The target is a phosphopantetheine-binding protein from Streptomyces, or possibly one domain of it. The site of interest spans helical surface and neighboring loops, mixing small hydrophobic side chains with charged ones.

Target sequence: MTQESATEASLTHQTLEVLLRIHREVLDTEQVRGADNFFDRGGNSLLGIQVTRRIRSEFGVRVPAKAVFAAASLQDLAAVVAAARVEGARP

The binder is a nanobody, numbered sequentially along its chain, and it starts without a reliable predicted pose.

Starting sequence: QVQLVESGGGLVQPGGRLRLSCAASGFTFDIALTQWYRQSPGTERELVAAITSSGSRTDYGDSVKGRFTISRDNAKTTVYLEMNSLKPEDTATYYCSAVESLDIYWGRGTQVTVSS

Backbone model:
């Protein structure tokens, strides 16, 4: 069974799937989809900071809270996080 | 102004091949990570492949690993997706994407249809 290992982390569904889970947990709602905007689903600056901490915990990458606030959708945020994961991966 | 223009899509039989191109302009391509995404009607957009700004690292979705190859030519500011052994499940609109710092840019997409 695959553990939540950084070495097995795929750039595909996994980044968006994990971000959806993080947002559902942080925003305390199941009504979050890839096309949704963080603030439209009840996000605020404190919750955005919590999201960045979960991103670091889950993916091992540092993404500033500004990226969470600026993303038009979770799909956009997922692309930014995926880029950070690729840039930070060791050869 | 930022532009990402995909081309090379089309109709192909199962087992066939296609090469997608994405011509980029209006941003600093040399420092941007580039990606290919795809989306079928009724589904979430999924990441297919990514390549670092220098081309030194690539990554792929599990469903396309071994069949698709992403590459880039920084002199031409173009990113490519070579698609081999195409399956009906690969049918989707394919989008080019670039991440420059915190900014993400999207192309309009090119349709790939794999059908008998």
């Amino acid at each position: 069974m695959t553990q939540e290992s950084a070495t097995e982390a795929s750039l595909t569904h996994q980044t968006l799937e994990v971000l959806l889970r993080i947002h559902r947990e942080v925003l305390d709602t199941e009504q979050v989809r890839g096309a949704d905007n963080f603030f439209d689903r009840g996000g605020n600056s404190l919750l955005g900071i919590q999201v960045t901490r979960r991103i670091r915990s889950e993916f091992g990458v540092r993404v500033p809270a500004k990226a969470v606030f600026a993303a038009a959708s979770l799909q956009d945020l997922a692309a930014v996080v995926a880029a950070a994961r690729v840039e930070g991966a060791r050869p | 102004q930022v532009q990402l223009v995909e081309s090379g899509g089309g109709l192909v039989q199962p087992g066939g091949r296609l090469r997608l191109s994405c011509a980029a302009s209006g941003f600093t391509f040399d420092i941007a990570l580039t990606q290919w995404y795809r989306q079928s009607p009724g589904t979430e957009r999924e990441l297919v492949a990514a390549i670092t700004s220098s081309g030194s690292r690539t990554d792929y979705g599990d469903s396309v690993k071994g069949r698709f190859t992403i590459s880039r030519d920084n002199a031409k500011t173009t990113v490519y997706l070579e698609m081999n052994s195409l399956k009906p499940e690969d049918t989707a609109t394919y989008y080019c994407s670039a991440v420059e710092s915190l900014d993400i840019y999207w192309g309009r997409g090119t349709q790939v249809t794999v059908s008998s």

All structures and binding effects here come from computation, not from experiment. Each step is compared with the parent sequence, the best design up to that point.

What do the nanobody substitutions Thr52→Ser in CDR2, with Ser101→Asn and Leu102→Tyr in CDR3, accomplish? With no settled pose, the old residues have no assignable contacts.

Result: The step is computed to be strongly favorable and becomes the parent sequence. Tyr102 hydrogen-bonds to the target's Arg62 backbone and lies against Val63, Pro64 and Val80. Ser52 only grazes Val86 and Glu87, and Asn101 has no lasting contact. Tyrosine's ring and hydroxyl plausibly suit a hydrophobic patch edged by exposed backbone, though its contribution is not isolated.

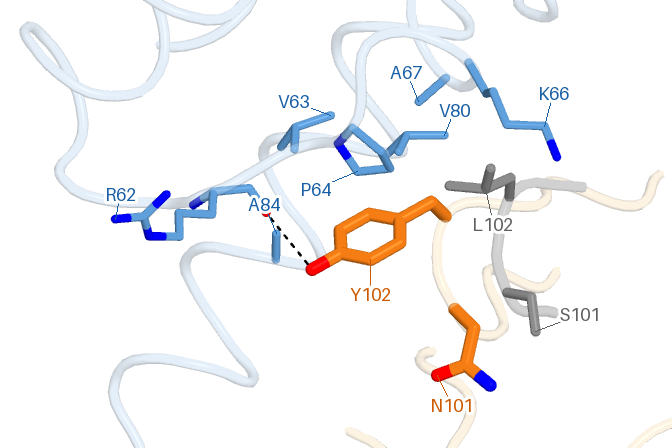
Leu102→Tyr and Ser101→Asn near target Arg62, Val63, Pro64 and Val80, with old side chains gray, new ones orange and target residues blue. Only one of the repeated predictions is pictured each time, with dashes for its possible hydrogen bonds; some don't hold up in repeat predictions, and the text doesn't count them.

How do Leu33→Phe, Arg57→Thr and Asp59→Thr fare? In CDR1, Leu33 touches the target's Ala83 and Val86. In CDR2, Arg57 rests on Val86 and hydrogen-bonds to its backbone, while Asp59 meets Ala9.

Result: This combination is computed to be highly unfavorable, and no reliable pose remains. Threonine may be too short to replace arginine's reach, but any of the substitutions could be responsible.

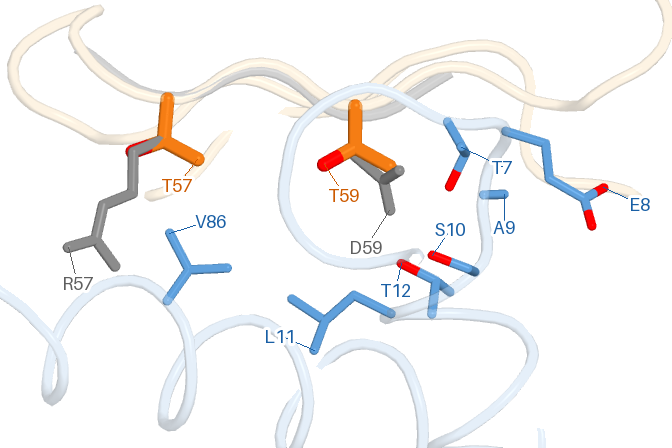
Asp59→Thr and Arg57→Thr, with target Ala9, Thr12 and Val86.

What about Ser52→Arg, Ser53→Asn and Ser54→Thr, all in CDR2? Ser52 brushes the target's Val86 and Glu87, Ser53 hydrogen-bonds to Glu87 and Arg90, and Ser54 skims Arg90.

Result: The computed effect is very unfavorable, with no dependable placement. Larger side chains may crowd this close approach, and the added arginine could repel the target's Arg90.

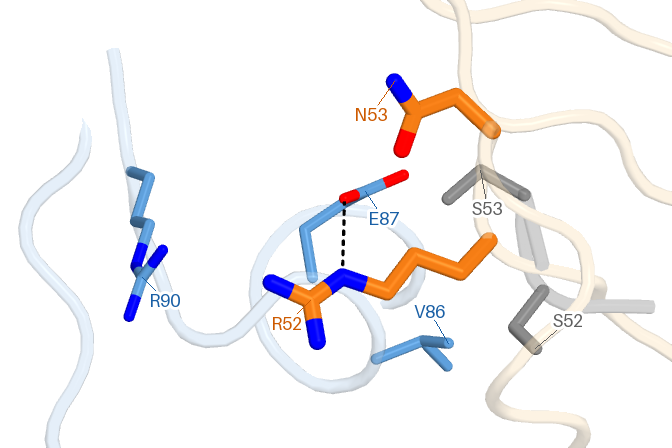
Ser52→Arg and Ser53→Asn beside target Val86, Glu87 and Arg90.

Where do Ser52→Lys, Ser53→Asp and Val99→Pro lead? The serines face the target's Glu87, and Val99 in CDR3 sits against Val80 and Ala83.

Result: They are computed to be strongly unfavorable, leaving the pose uncertain. Asp53 would bring negative charge toward Glu87, and proline could distort the base of CDR3.

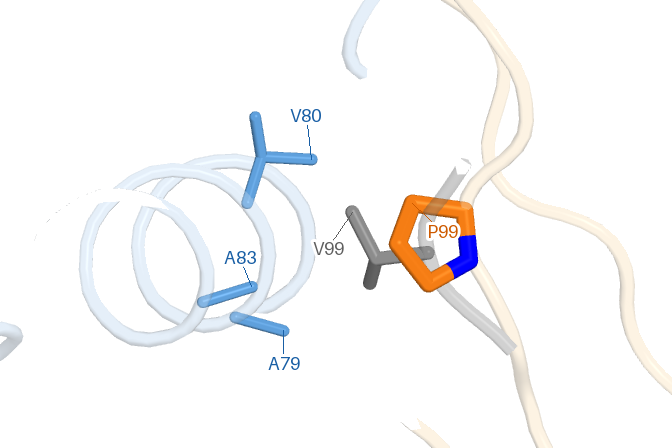
Val99→Pro with target Ala79, Val80 and Ala83.

What follows from Ser53→Gly, Asp59→Tyr and Tyr102→Trp? Ser53 bonds to the target's Glu87 and Arg90, Asp59 touches Ala9, and Tyr102 spans Arg62, Val63, Pro64 and Val80.

Result: Again the step is computed to be very unfavorable, without a credible complex. Glycine has no hydroxyl to offer, and tryptophan, though aromatic, may not reproduce tyrosine's backbone hydrogen bond.

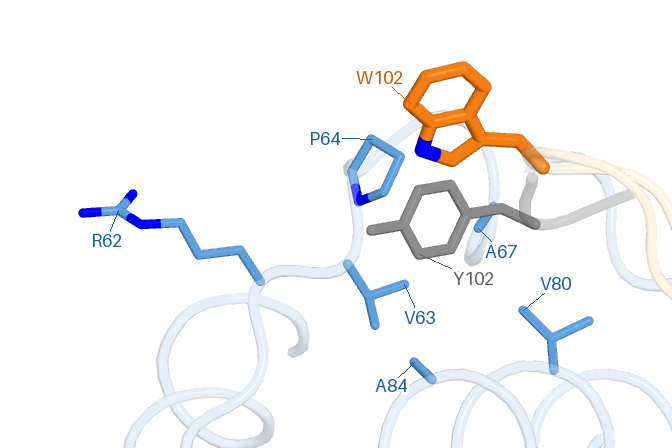
Tyr102→Trp near target Arg62, Val63, Pro64 and Val80.

How does the design respond to Ser52→Thr, Arg57→Leu and Tyr102→Leu? Ser52 and Arg57 both lie by the target's Val86, and Tyr102 covers the patch around Pro64.

Result: The response is computed to be sharply unfavorable, and the pose becomes unreliable. Positions 52 and 102 revert to their starting residues, and neither leucine side chain can hydrogen-bond to target backbone, which may explain the loss.

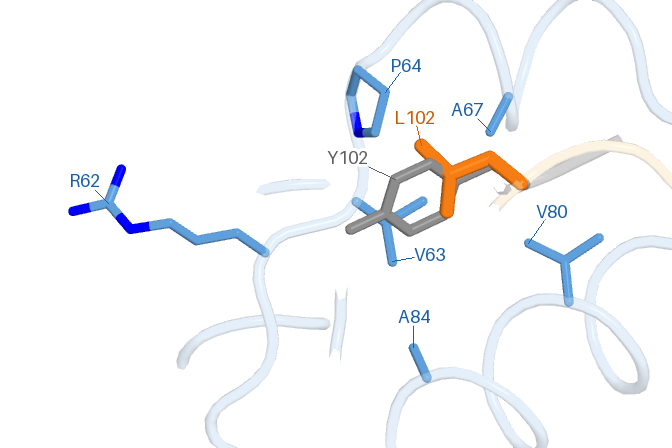
Tyr102→Leu with target Arg62, Pro64 and Val80.

What happens with Val99→Trp, Tyr102→Glu and Ile104→Lys in CDR3? All the old residues touch the target's Val80, with Val99 also reaching Ala83, Tyr102 reaching Pro64 and Ile104 reaching Asp76.

Result: A large unfavorable effect is computed, with no well-defined complex. Charged groups are probably costly to bury against Val80, and tryptophan may overfill valine's space.

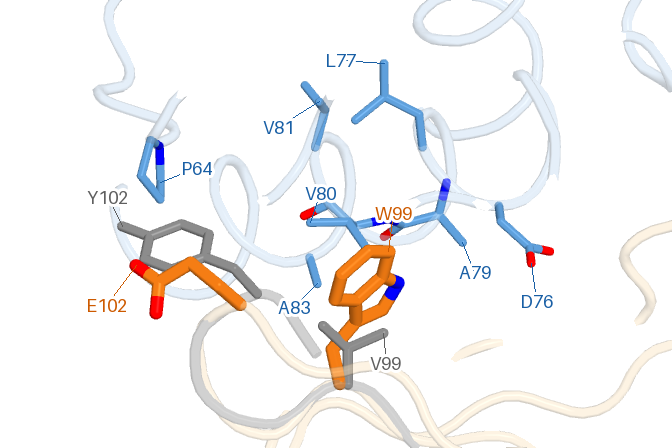
Tyr102→Glu and Val99→Trp among target Pro64, Val80 and Ala83.

And Ser53→Asn, Asp59→Trp and Tyr102→Ser? The old residues meet the target at Glu87 and Arg90, at Ala9, and around Pro64, respectively.

Result: These too are computed to be highly unfavorable, and the nanobody finds no firm position. Ser102 keeps a hydroxyl but lacks the ring's reach and surface, while Trp59 may be too bulky.

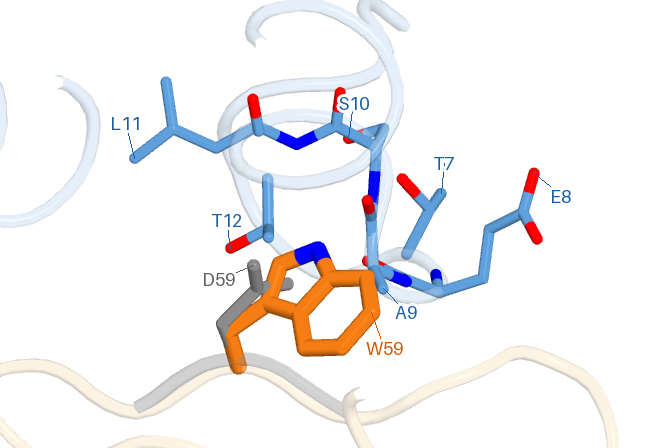
Asp59→Trp beside target Ala9, Ser10, Leu11 and Thr12.

What comes of Thr28→Asp, Leu33→Tyr and Ser54→Asp? Thr28 in CDR1 has no persistent contact, Leu33 rests on the target's Ala83 and Val86, and Ser54 grazes Arg90.

Result: The step is computed to be favorable, and all three substitutions enter the parent sequence. Tyr33 keeps leucine's contacts and extends to Glu87, Asp54 forms a salt bridge with Arg90, and Asp28 stays unengaged. Elsewhere, the nanobody's Tyr37 meets Gln75 and Asp59 bonds to the Thr12 backbone, while Arg57 loses its hydrogen bond to Val86. Broader packing and charge pairing may both contribute.

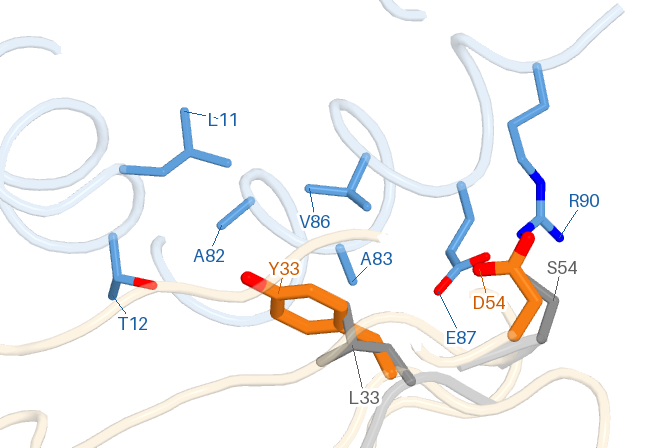
Leu33→Tyr and Ser54→Asp with target Ala83, Val86, Glu87 and Arg90.

How do Tyr33→Gln, Asp54→Ser and Asp59→Ser compare? Tyr33 covers the target's Ala83, Val86 and Glu87, and Asp54 pairs with Arg90. Asp59 now lies along Ser10 and Leu11, hydrogen-bonding to the backbone of Leu11 and Thr12.

Result: The comparison is computed to be strongly unfavorable, with no trustworthy pose. Serine at 54 was tolerated earlier, so losing the ring or the backbone-binding carboxylate seems the likelier cause.

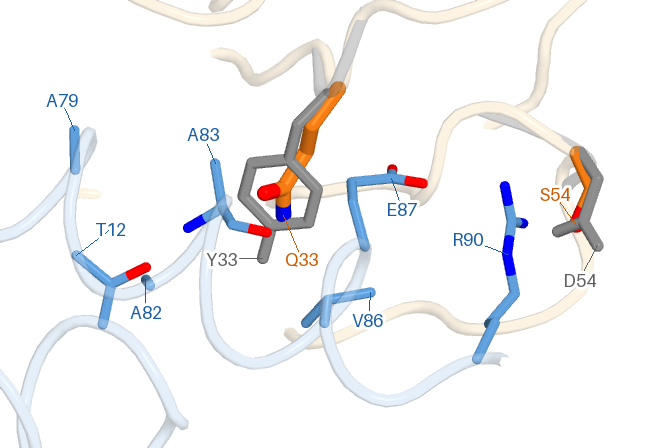
Tyr33→Gln and Asp54→Ser near target Ala83, Val86 and Arg90.

What is the effect of Tyr33→Glu, Arg57→Phe and Ile104→Tyr? Tyr33 contacts the target's Ala83, Val86 and Glu87, Arg57 leans on Val86, and Ile104 touches Asp76.

Result: It is computed to be very unfavorable, and the placement is unresolved. Glu33 would put an acid on hydrophobic surface next to Glu87, though the new rings may also fit poorly.

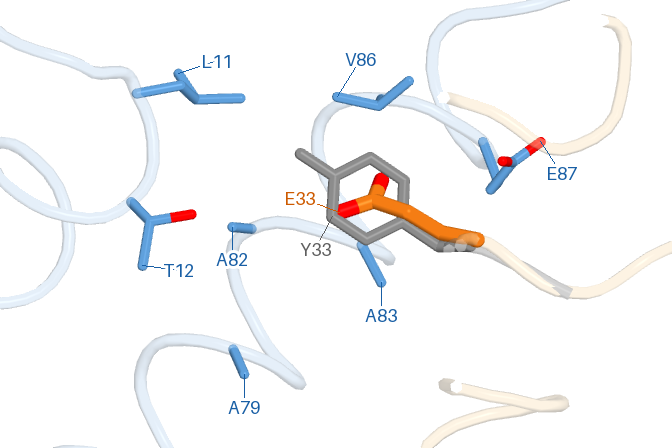
Tyr33→Glu with target Ala83, Val86 and Glu87.

What do Ala32→His, Ser53→Gln and Asp59→Ser do? Ala32 in CDR1 just reaches the target's Glu87, Ser53 bonds to Glu87 and Arg90, and Asp59 holds the Leu11 and Thr12 backbone.

Result: Together they are computed to be highly unfavorable, yielding no convincing pose. Histidine and glutamine may crowd Glu87, while serine probably cannot replace aspartate's hydrogen bonds.

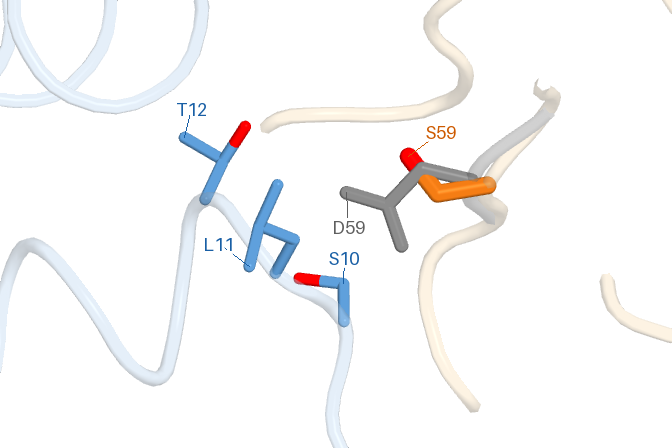
Asp59→Ser beside target Ser10, Leu11 and Thr12.

Where do Tyr33→Met, Ser52→Ile and Asp54→Ser leave the design? Tyr33 lies over the target's Ala83 and Val86, Ser52 skims Val86 and Glu87, and Asp54 pairs with Arg90.

Result: The outcome is computed to be strongly unfavorable, with no secure pose. Since the earlier parent sequence tolerated Leu33 and Ser54, branched isoleucine in a tight spot is a reasonable, unproven suspect.

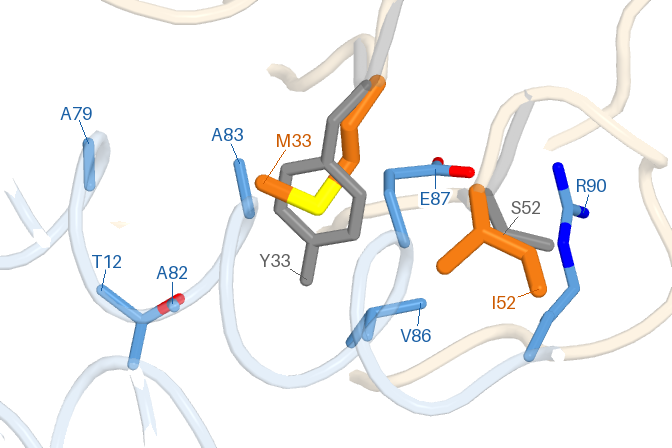
Tyr33→Met and Ser52→Ile near target Ala83, Val86 and Glu87.

What about Tyr33→Arg, Ser53→Asn and Val99→Glu? Tyr33 and Val99 share the target's Ala83, and Ser53 bonds to Glu87 and Arg90.

Result: This set is computed to be very unfavorable and has no reliable pose. Arginine might pair with Glu87, but both new charges would face a largely nonpolar stretch of helix.

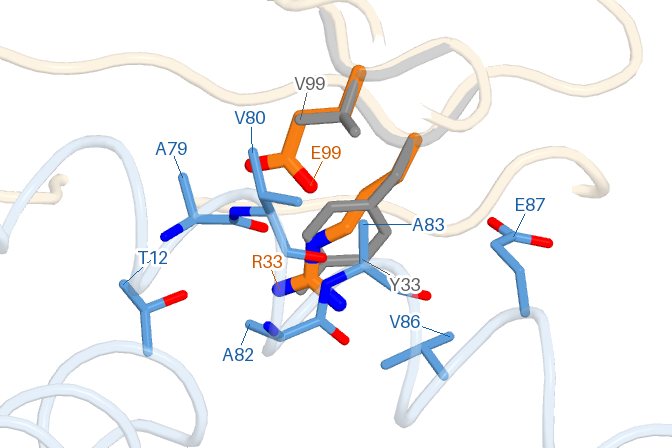
Tyr33→Arg and Val99→Glu with target Val80, Ala83 and Val86.

What does Asp30→Ser do alone? This CDR1 aspartate makes no sustained contact with the target.

Result: The substitution is computed to be strongly unfavorable, and the pose is no longer dependable. Contacts do not explain this; an effect on loop shape or overall charge is possible.

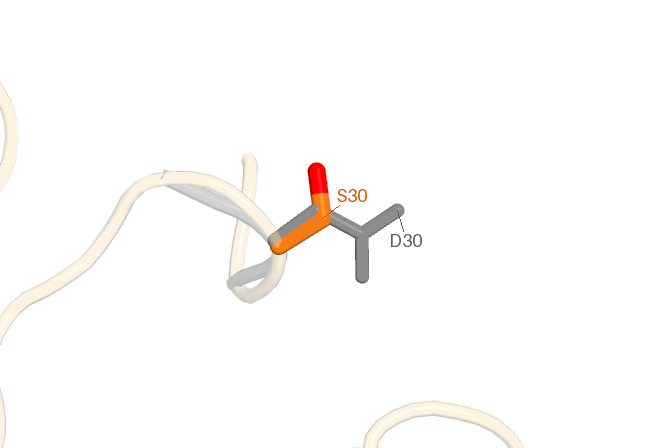
Asp30→Ser, with no target residue near enough to draw.

What does Asp103→Thr do alone? This CDR3 aspartate, next to Tyr102, also has no lasting target contact.

Result: The substitution is computed to be favorable and is kept. Thr103 remains unengaged, and the nanobody's Tyr37 loses its contact with Gln75, so contacts offer no explanation. Threonine may subtly alter how CDR3 presents its neighbors.

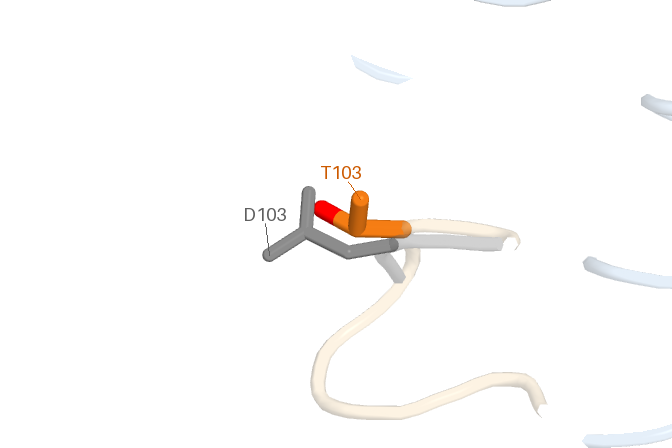
Asp103→Thr, with no target residue close enough to show.

That design is the best overall, computed to be far more favorable than the start, with a confidently predicted interface. It carries Thr28→Asp, Leu33→Tyr, Thr52→Ser, Ser54→Asp, Ser101→Asn, Leu102→Tyr and Asp103→Thr.

Final sequence: QVQLVESGGGLVQPGGRLRLSCAASGFDFDIAYTQWYRQSPGTERELVAAISSDGSRTDYGDSVKGRFTISRDNAKTTVYLEMNSLKPEDTATYYCSAVENYTIYWGRGTQVTVSS

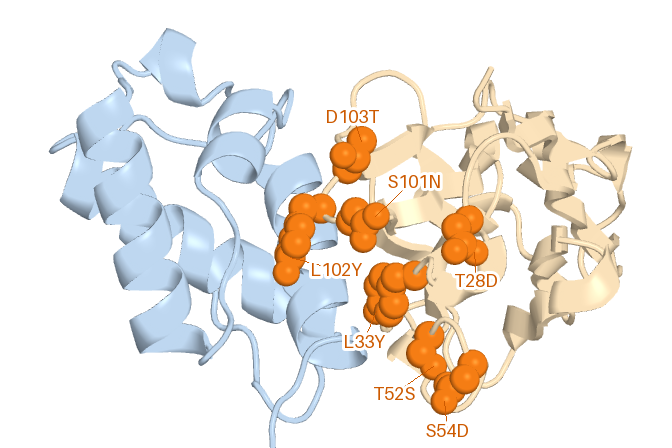
The final complex, target pale blue and nanobody pale orange, with side chains that differ from the start as orange spheres.

So what does this target want? The predictions favor nonpolar coverage of its Ala79, Val80, Ala83 and Val86, supplied by compact Val99, the ring of Tyr33 and the long side chain of Arg57. They favor tyrosine at 102, covering Val63, Pro64 and Val80 while bonding to the Arg62 backbone. At the edges, they favor small, polar Ser53 against Glu87 and Asp59 along Ser10 to Thr12.

Ile104 and framework Trp106 rest on the target's Asp76, while framework Arg45 and Leu47 meet Gln75 and Thr12. The Asp54 salt bridge is not among the final contacts and may be dispensable. The nanobody's Asp62 sits near the target's Glu4, a possible repulsion left untested.

The predictions discourage charges at 33, 99 and 102, bulk at 52 and 53, and replacing Arg57 or Asp59, although these lessons come from combined substitutions. The single substitutions favor keeping Asp30 and using threonine at 103, so residues without direct contact can still matter for predicted binding.